Mutating a minibinder against a Selenomonas head-tail connector protein

Target sequence: MAVTLAQVKDYLRIDADHENALLGTFMAAADSYLVAAVDGFTDKLSDTDFASKADMVKLALVSEMYRNRDPSNDQRTSFPYYIQSMIAQLQYWGDVVTEENSS

Starting binder, 70 residues: SEEEETERILRAMEERAAELRRHGLTPVSEASVEFISGLKATIPQISLSFLRWLAPLFFEATDGALARSQ

Folding the sequences together gives this model.
Amino acid sequence: MAVTLAQVKDYLRIDADHENALLGTFMAAADSYLVAAVDGFTDKLSDTDFASKADMVKLALVSEMYRNRDPSNDQRTSFPYYIQSMIAQLQYWGDVVTEENSS
Amino acid sequence: SEEEETERILRAMEERAAELRRHGLTPVSEASVEFISGLKATIPQISLSFLRWLAPLFFEATDGALARSQ
Repeated sequence: MAVTLAQVKDYLRIDADHENALLGTFMAAADSYLVAAVDGFTDKLSDTDFASKADMVKLALVSEMYRNRDPSNDQRTSFPYYIQSMIAQLQYWGDVVTEENSS
Repeated sequence: SEEEETERILRAMEERAAELRRHGLTPVSEASVEFISGLKATIPQISLSFLRWLAPLFFEATDGALARSQ
């Protein structure tokens, strides 16, 4: 994956190193979520445009995990709908399949 | 206790990873195992409240993967 810890920290404006392991865990969580939510996610990474969009989604996912890392009384926070929409775009990536194959 | 609840959630997630592997979803299972390992390593920094938020998202995504694979 092209997303690095340094990029994550830059995106979130984090200077401290005490949370590096935590951020790494969130990056693994985002990877796990995408691999599960998007059929053939790993295979699709060979498409560099797909990979670039997946990187943007991963950054957004890590950002949400970091934002929600503190205890809160609102435990029903889902990922924002724009992230869910982007994940759906990854699931149905790239292919307006012509009707040739279906007939 | 909170430690017991935490261990129960992590155990359930590990069982889901094993289920994914048994159904041939090896990439999903391996990503899940790596993620769970990271959670265990960072337990002092993450709360039960965070796990209770994140685990349902993991189960929802992997439920979908299993359903689509069958």

The site spans a helical stretch of the target from A21 to A37, plus the region around M65 and the loop carrying F79. The binder meets it mainly with helices 2 and 3. All structures and effects on binding here are estimates from a prediction model, not measurements. Mutations are always in the binder, and each design is compared with the baseline, the best sequence so far.

Design 1. L39->E changes a helix 2 leucine that rests against target T25. Relative to the baseline, it seems to strongly disfavor predicted complex formation. The model finds no reliable docking, probably because a charge is costly where a nonpolar side chain covered the target.

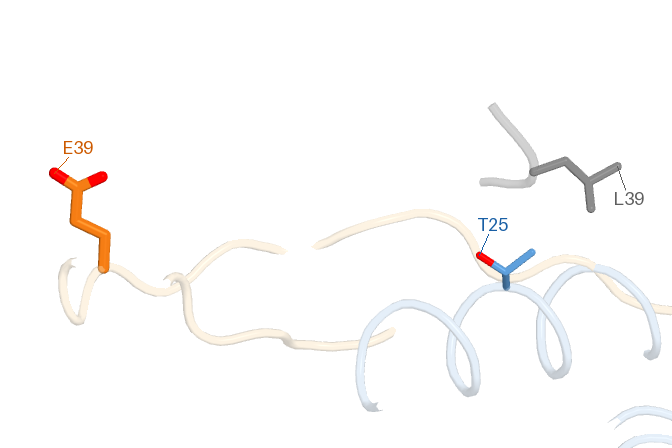
L39->E overlaid on the baseline pose beside target T25, with the old side chain gray, the new one orange and target residues blue. Here and below, any dashes link polar atoms that lie close in one sampled model; some don't hold up in repeat predictions, and the text doesn't count them.

Design 2. Consider L57->V, in helix 3, where leucine lies against target F79. It tends to worsen predicted binding greatly. Valine touches target Y33 and F79, but binder F35, T42 and S49 lose contacts. A shorter, beta-branched residue may suit the helix poorly and shift the fit.

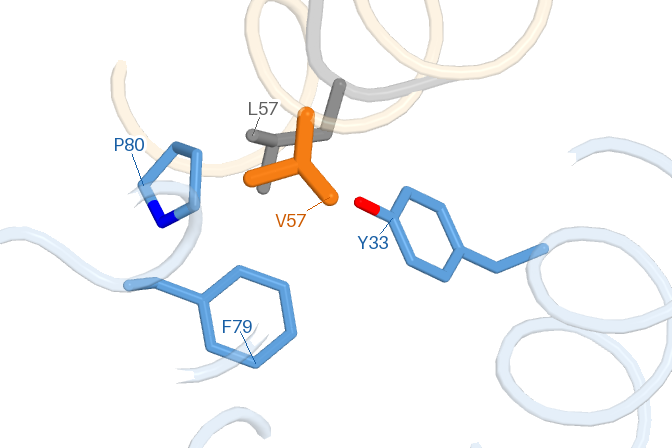
L57->V with target Y33, F79 and P80.

Design 3. F35->E replaces a helix 2 ring lying over target A28, A29 and S32. Prediction log: mut=F35->E vs ref=baseline -> far worse. No dependable pose emerges. These small residues likely form a shallow surface that suits a ring and offers a carboxylate no countercharge.

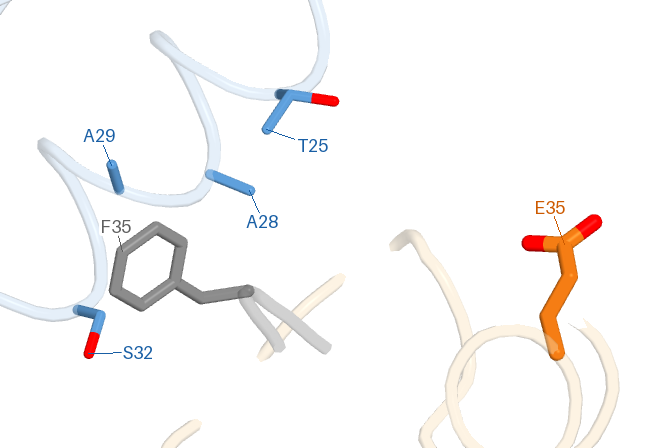
F35->E overlaid on the baseline pose, with target T25, A28, A29 and S32.

Design 4. F35->H puts a different ring over that same patch. Placed in the baseline, it shifts predicted binding very unfavorably. The binder's placement is uncertain, suggesting that the smaller, more polar imidazole covers this surface inadequately.

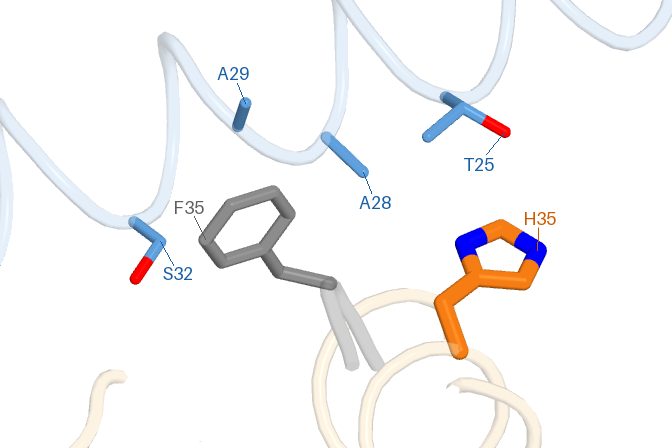
F35->H overlaid on the baseline pose, with target T25, A28, A29 and S32.

Design 5. Q45->D alters the loop between helices 2 and 3, where glutamine grazes target H18 and L22. Once it is in the sequence, affinity is expected to be lower. Aspartate makes no lasting contact, and binder A31 and S49 lose touch with target V35 and P71, respectively. Shorter reach or the added charge could be responsible.

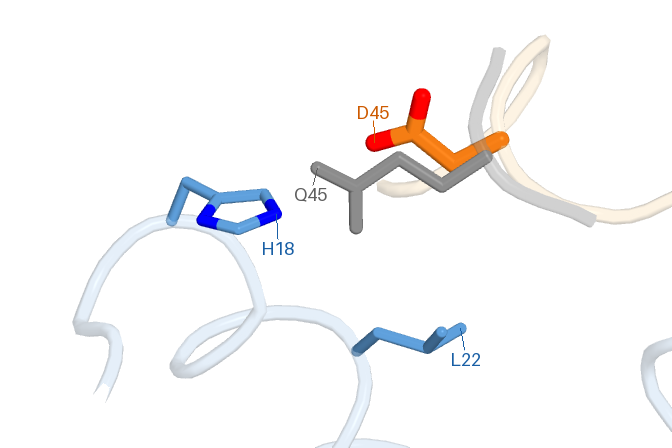
Q45->D with target H18 and L22.

Design 6. V28->Y changes a helix 2 valine nestled against target V35 and A36. If tested, it should come out far behind the baseline, by prediction. The model cannot settle on a complex, perhaps because tyrosine is too bulky for this close approach.

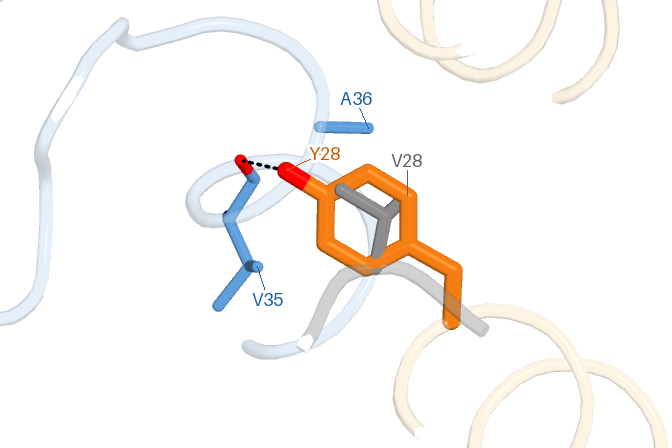
V28->Y with target V35 and A36.

Design 7. R52->L changes a helix 3 arginine with no persistent target contact. Relative to the baseline, it seems to strongly disfavor complex formation in the model. No trustworthy pose remains, which the contacts do not explain.

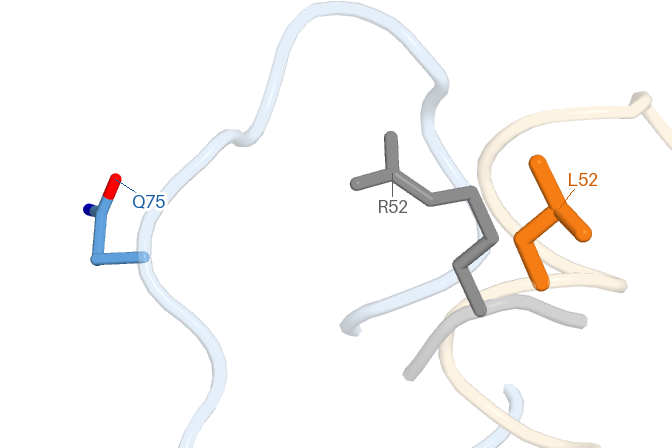
R52->L with target Q75.

Design 8. Consider A31->M, in helix 2, where alanine sits against target S32 and V35. It tends to worsen computed binding sharply. The docking becomes unreliable. Methionine may find no suitable nonpolar pocket beside the serine.

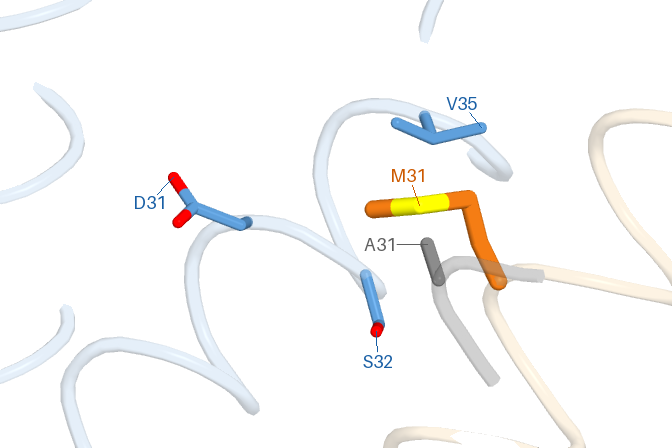
A31->M with target D31, S32 and V35.

Design 9. L54->E replaces a helix 3 leucine that only brushes target M65. Prediction log: mut=L54->E vs ref=baseline -> far worse. No convincing complex forms. Despite its light contact, leucine may support the binder's core or the nonpolar interface, where a charge would be costly.

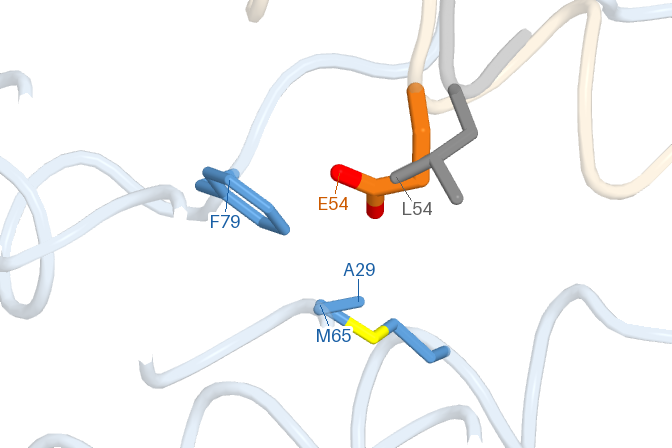
L54->E overlaid on the baseline pose, with target A29, M65 and F79.

Design 10. P27->E changes a helix 2 proline that skims target V35 and T42. Placed in the baseline, it shifts predicted binding favorably and is carried forward. Glutamate touches the same residues just as lightly, and binder F50 loses target R69, so contacts do not explain the gain. A negative charge near the start of the helix may stabilize it.

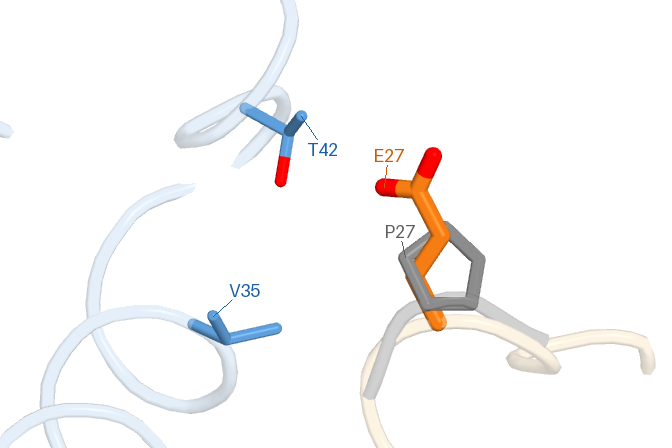
P27->E with target V35 and T42.

Design 11. F50->A removes a helix 3 ring seated against target F26 and M65. Once it is in the sequence, affinity is expected to be much lower. Alanine merely grazes target R69, while binder T42 loses its hydrogen bond to target T25 and binder Q45 leaves target L22. The vacated space probably loosens the neighboring interface.

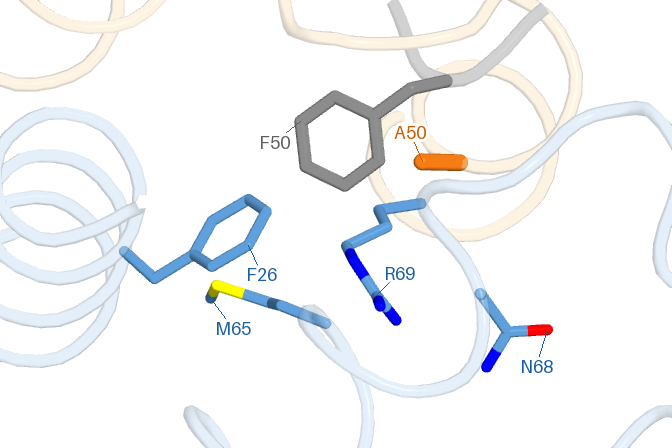
F50->A with target F26, M65, N68 and R69.

Design 12. F50->I puts a branched aliphatic residue in place of the ring touching target F26 and M65. If tested, it should come out far behind the baseline, according to the model. Isoleucine meets target F26 and R69 but misses M65, which binder L54 now contacts. Hydrophobicity alone seems insufficient, and shape or reach likely matters.

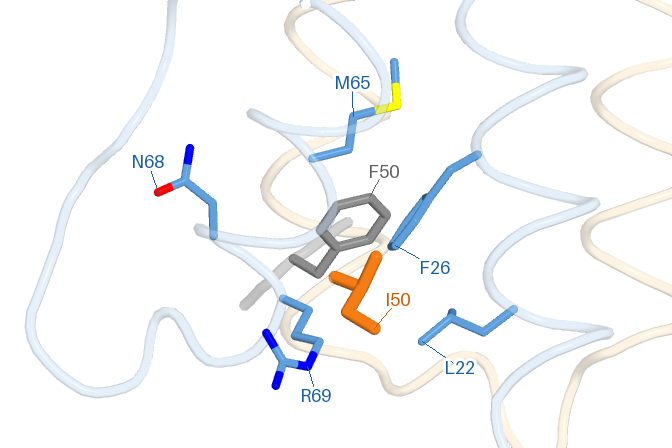
F50->I with target L22, F26, M65, N68 and R69.

Design 13. E27->I and T42->N come together in helix 2. Binder E27 skims target V35 and T42, while binder T42 touches target A21 and hydrogen-bonds to T25. Relative to the baseline, the pair seems to disfavor predicted complex formation. Both new residues keep those contacts, though binder Q45 loses target L22. Giving up the glutamate may matter, but neither mutation can be singled out.

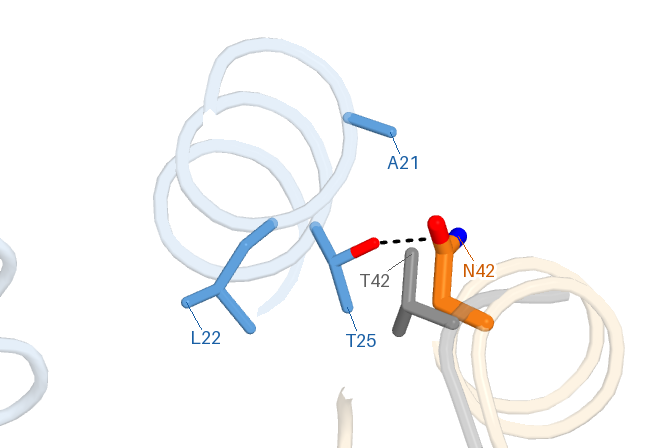
T42->N with target A21, L22 and T25.

Design 14. Consider A31->Q, where the baseline alanine rests on target S32. It tends to leave predicted binding about the same and is not kept. Glutamine contacts target S32 and V35. Since methionine fares poorly here, size alone cannot be the limit; a polar tip may sit more comfortably near solvent.

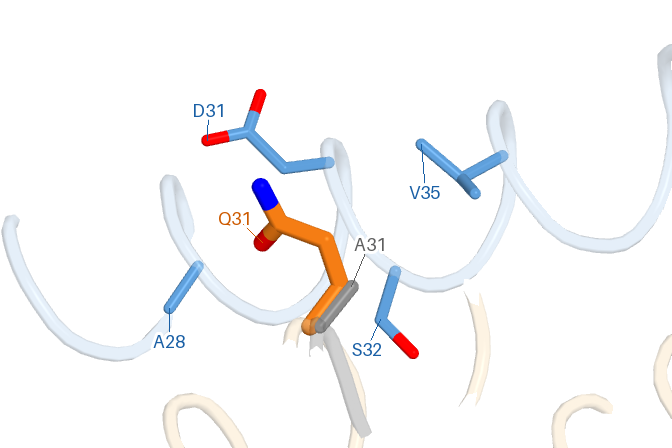
A31->Q with target A28, D31, S32 and V35.

Design 15. L57->Q changes the leucine now lying along target T77, S78 and F79. Prediction log: mut=L57->Q vs ref=baseline -> roughly equivalent. The baseline stands. Glutamine still packs against S78 and F79 and hydrogen-bonds to the backbone of T77 and F79. Unlike valine, it preserves reach, and its bonds may offset the lost hydrophobicity.

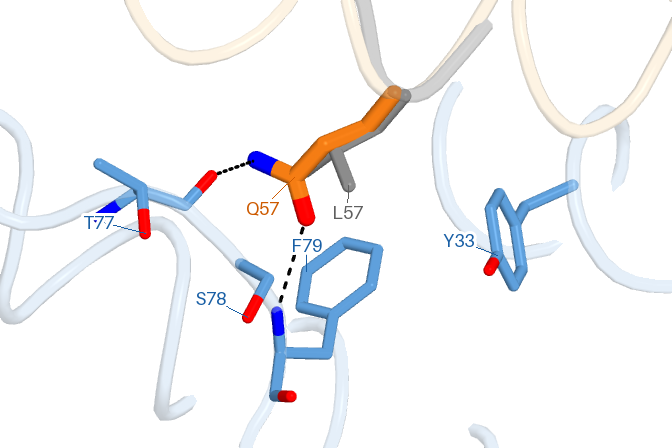
L57->Q with target Y33, T77, S78 and F79.

Design 16. A18->R and F50->Q come together. A18, in helix 1, has no regular target contact, while F50 sits against target F26 and M65. Placed in the baseline, the pair shifts predicted binding favorably, and both are carried forward.

R18 stays off the target. Q50 keeps F26 and hydrogen-bonds to the backbone of target M65 and N68, which alanine and isoleucine side chains cannot do. Binder I46, W53 and L54 gain contacts with target T25, P71 and M65, respectively, while binder S47 loses P71. The new hydrogen bonds are a plausible cause, but neither mutation is tried alone.

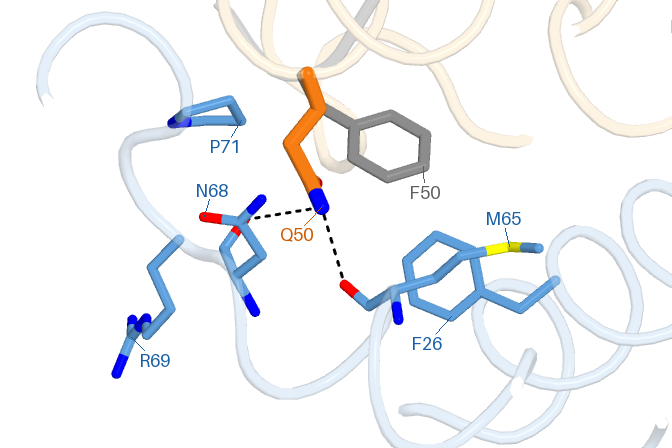
F50->Q with target F26, M65, N68, R69 and P71.

Design 17. F35->Y and G64->A come together. F35 covers target A28, A29 and S32, and G64, in helix 3, has no sustained target contact. Once both are in the sequence, affinity is expected to be about unchanged, and neither is kept. Tyrosine covers the same patch, A64 stays clear, and binder E27 gains target V35. With the results for glutamate and histidine, this suggests a preference for a six-membered ring, although the two mutations could offset each other.

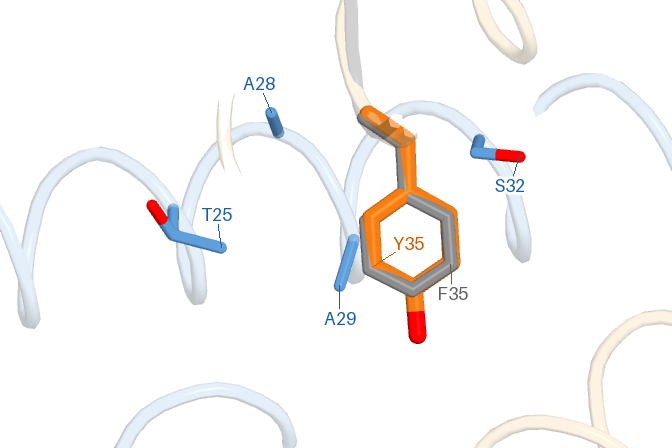
F35->Y with target T25, A28, A29 and S32.

Design 18. Q45->N shortens the loop glutamine, which now packs against target L22. If tested, it should come out far behind the baseline, by prediction. Asparagine scarcely reaches L22, binder I46 loses target T25 and F26, and binder Q50 loses its bond to the target M65 backbone. Both aspartate and asparagine fall behind, so length probably matters beyond charge.

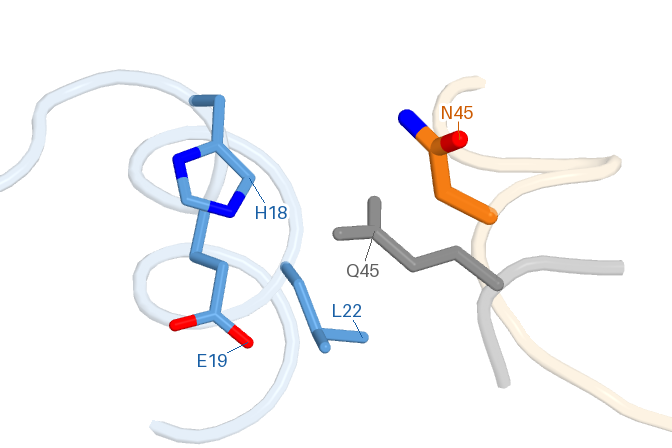
Q45->N with target H18, E19 and L22.

The best overall is design 16, carrying A18->R, P27->E and F50->Q. It is predicted to bind far better than the start, with a confidently modelled interface.

Final binder: SEEEETERILRAMEERARELRRHGLTEVSEASVEFISGLKATIPQISLSQLRWLAPLFFEATDGALARSQ

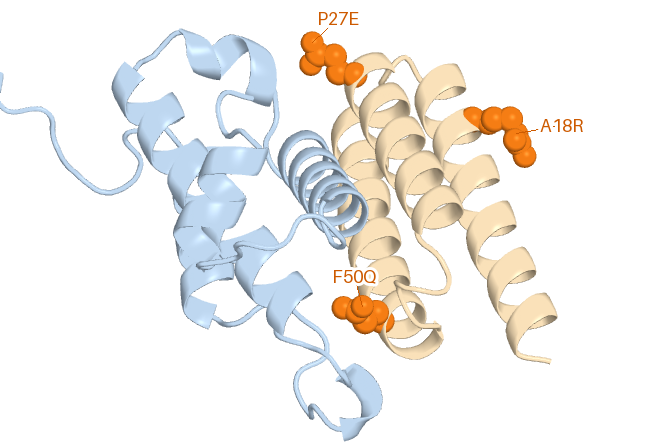
The final complex, with the target pale blue, the binder pale orange and side chains that differ from the start as orange spheres.

Along binder helix 2, the predictions favor compact V28 against target V35 and A36, alanine or glutamine at 31, phenylalanine or probably tyrosine at 35 over target A28, A29 and S32, and nonpolar L39 against target T25. They also favor glutamate at 27, which hydrogen-bonds to target T42 in the final model. In the loop, they favor full-length Q45 against target L22.

Along helix 3, they favor a position 50 that reaches both target F26 and M65, with glutamine (alongside R18) adding backbone hydrogen bonds. Leucine suits position 54, and leucine or glutamine suits 57, beside target F79. Binder I46, W53 and the salt bridge from binder R68 to target D39 also carry the modelled interface but are never varied.

The predictions argue against acidic residues at 35, 39 and 54, histidine at 35, tyrosine at 28, methionine at 31, and shorter replacements such as aspartate or asparagine at 45, alanine or isoleucine at 50, and valine at 57. They also favor keeping R52 over leucine, even though it has no steady hold on the target.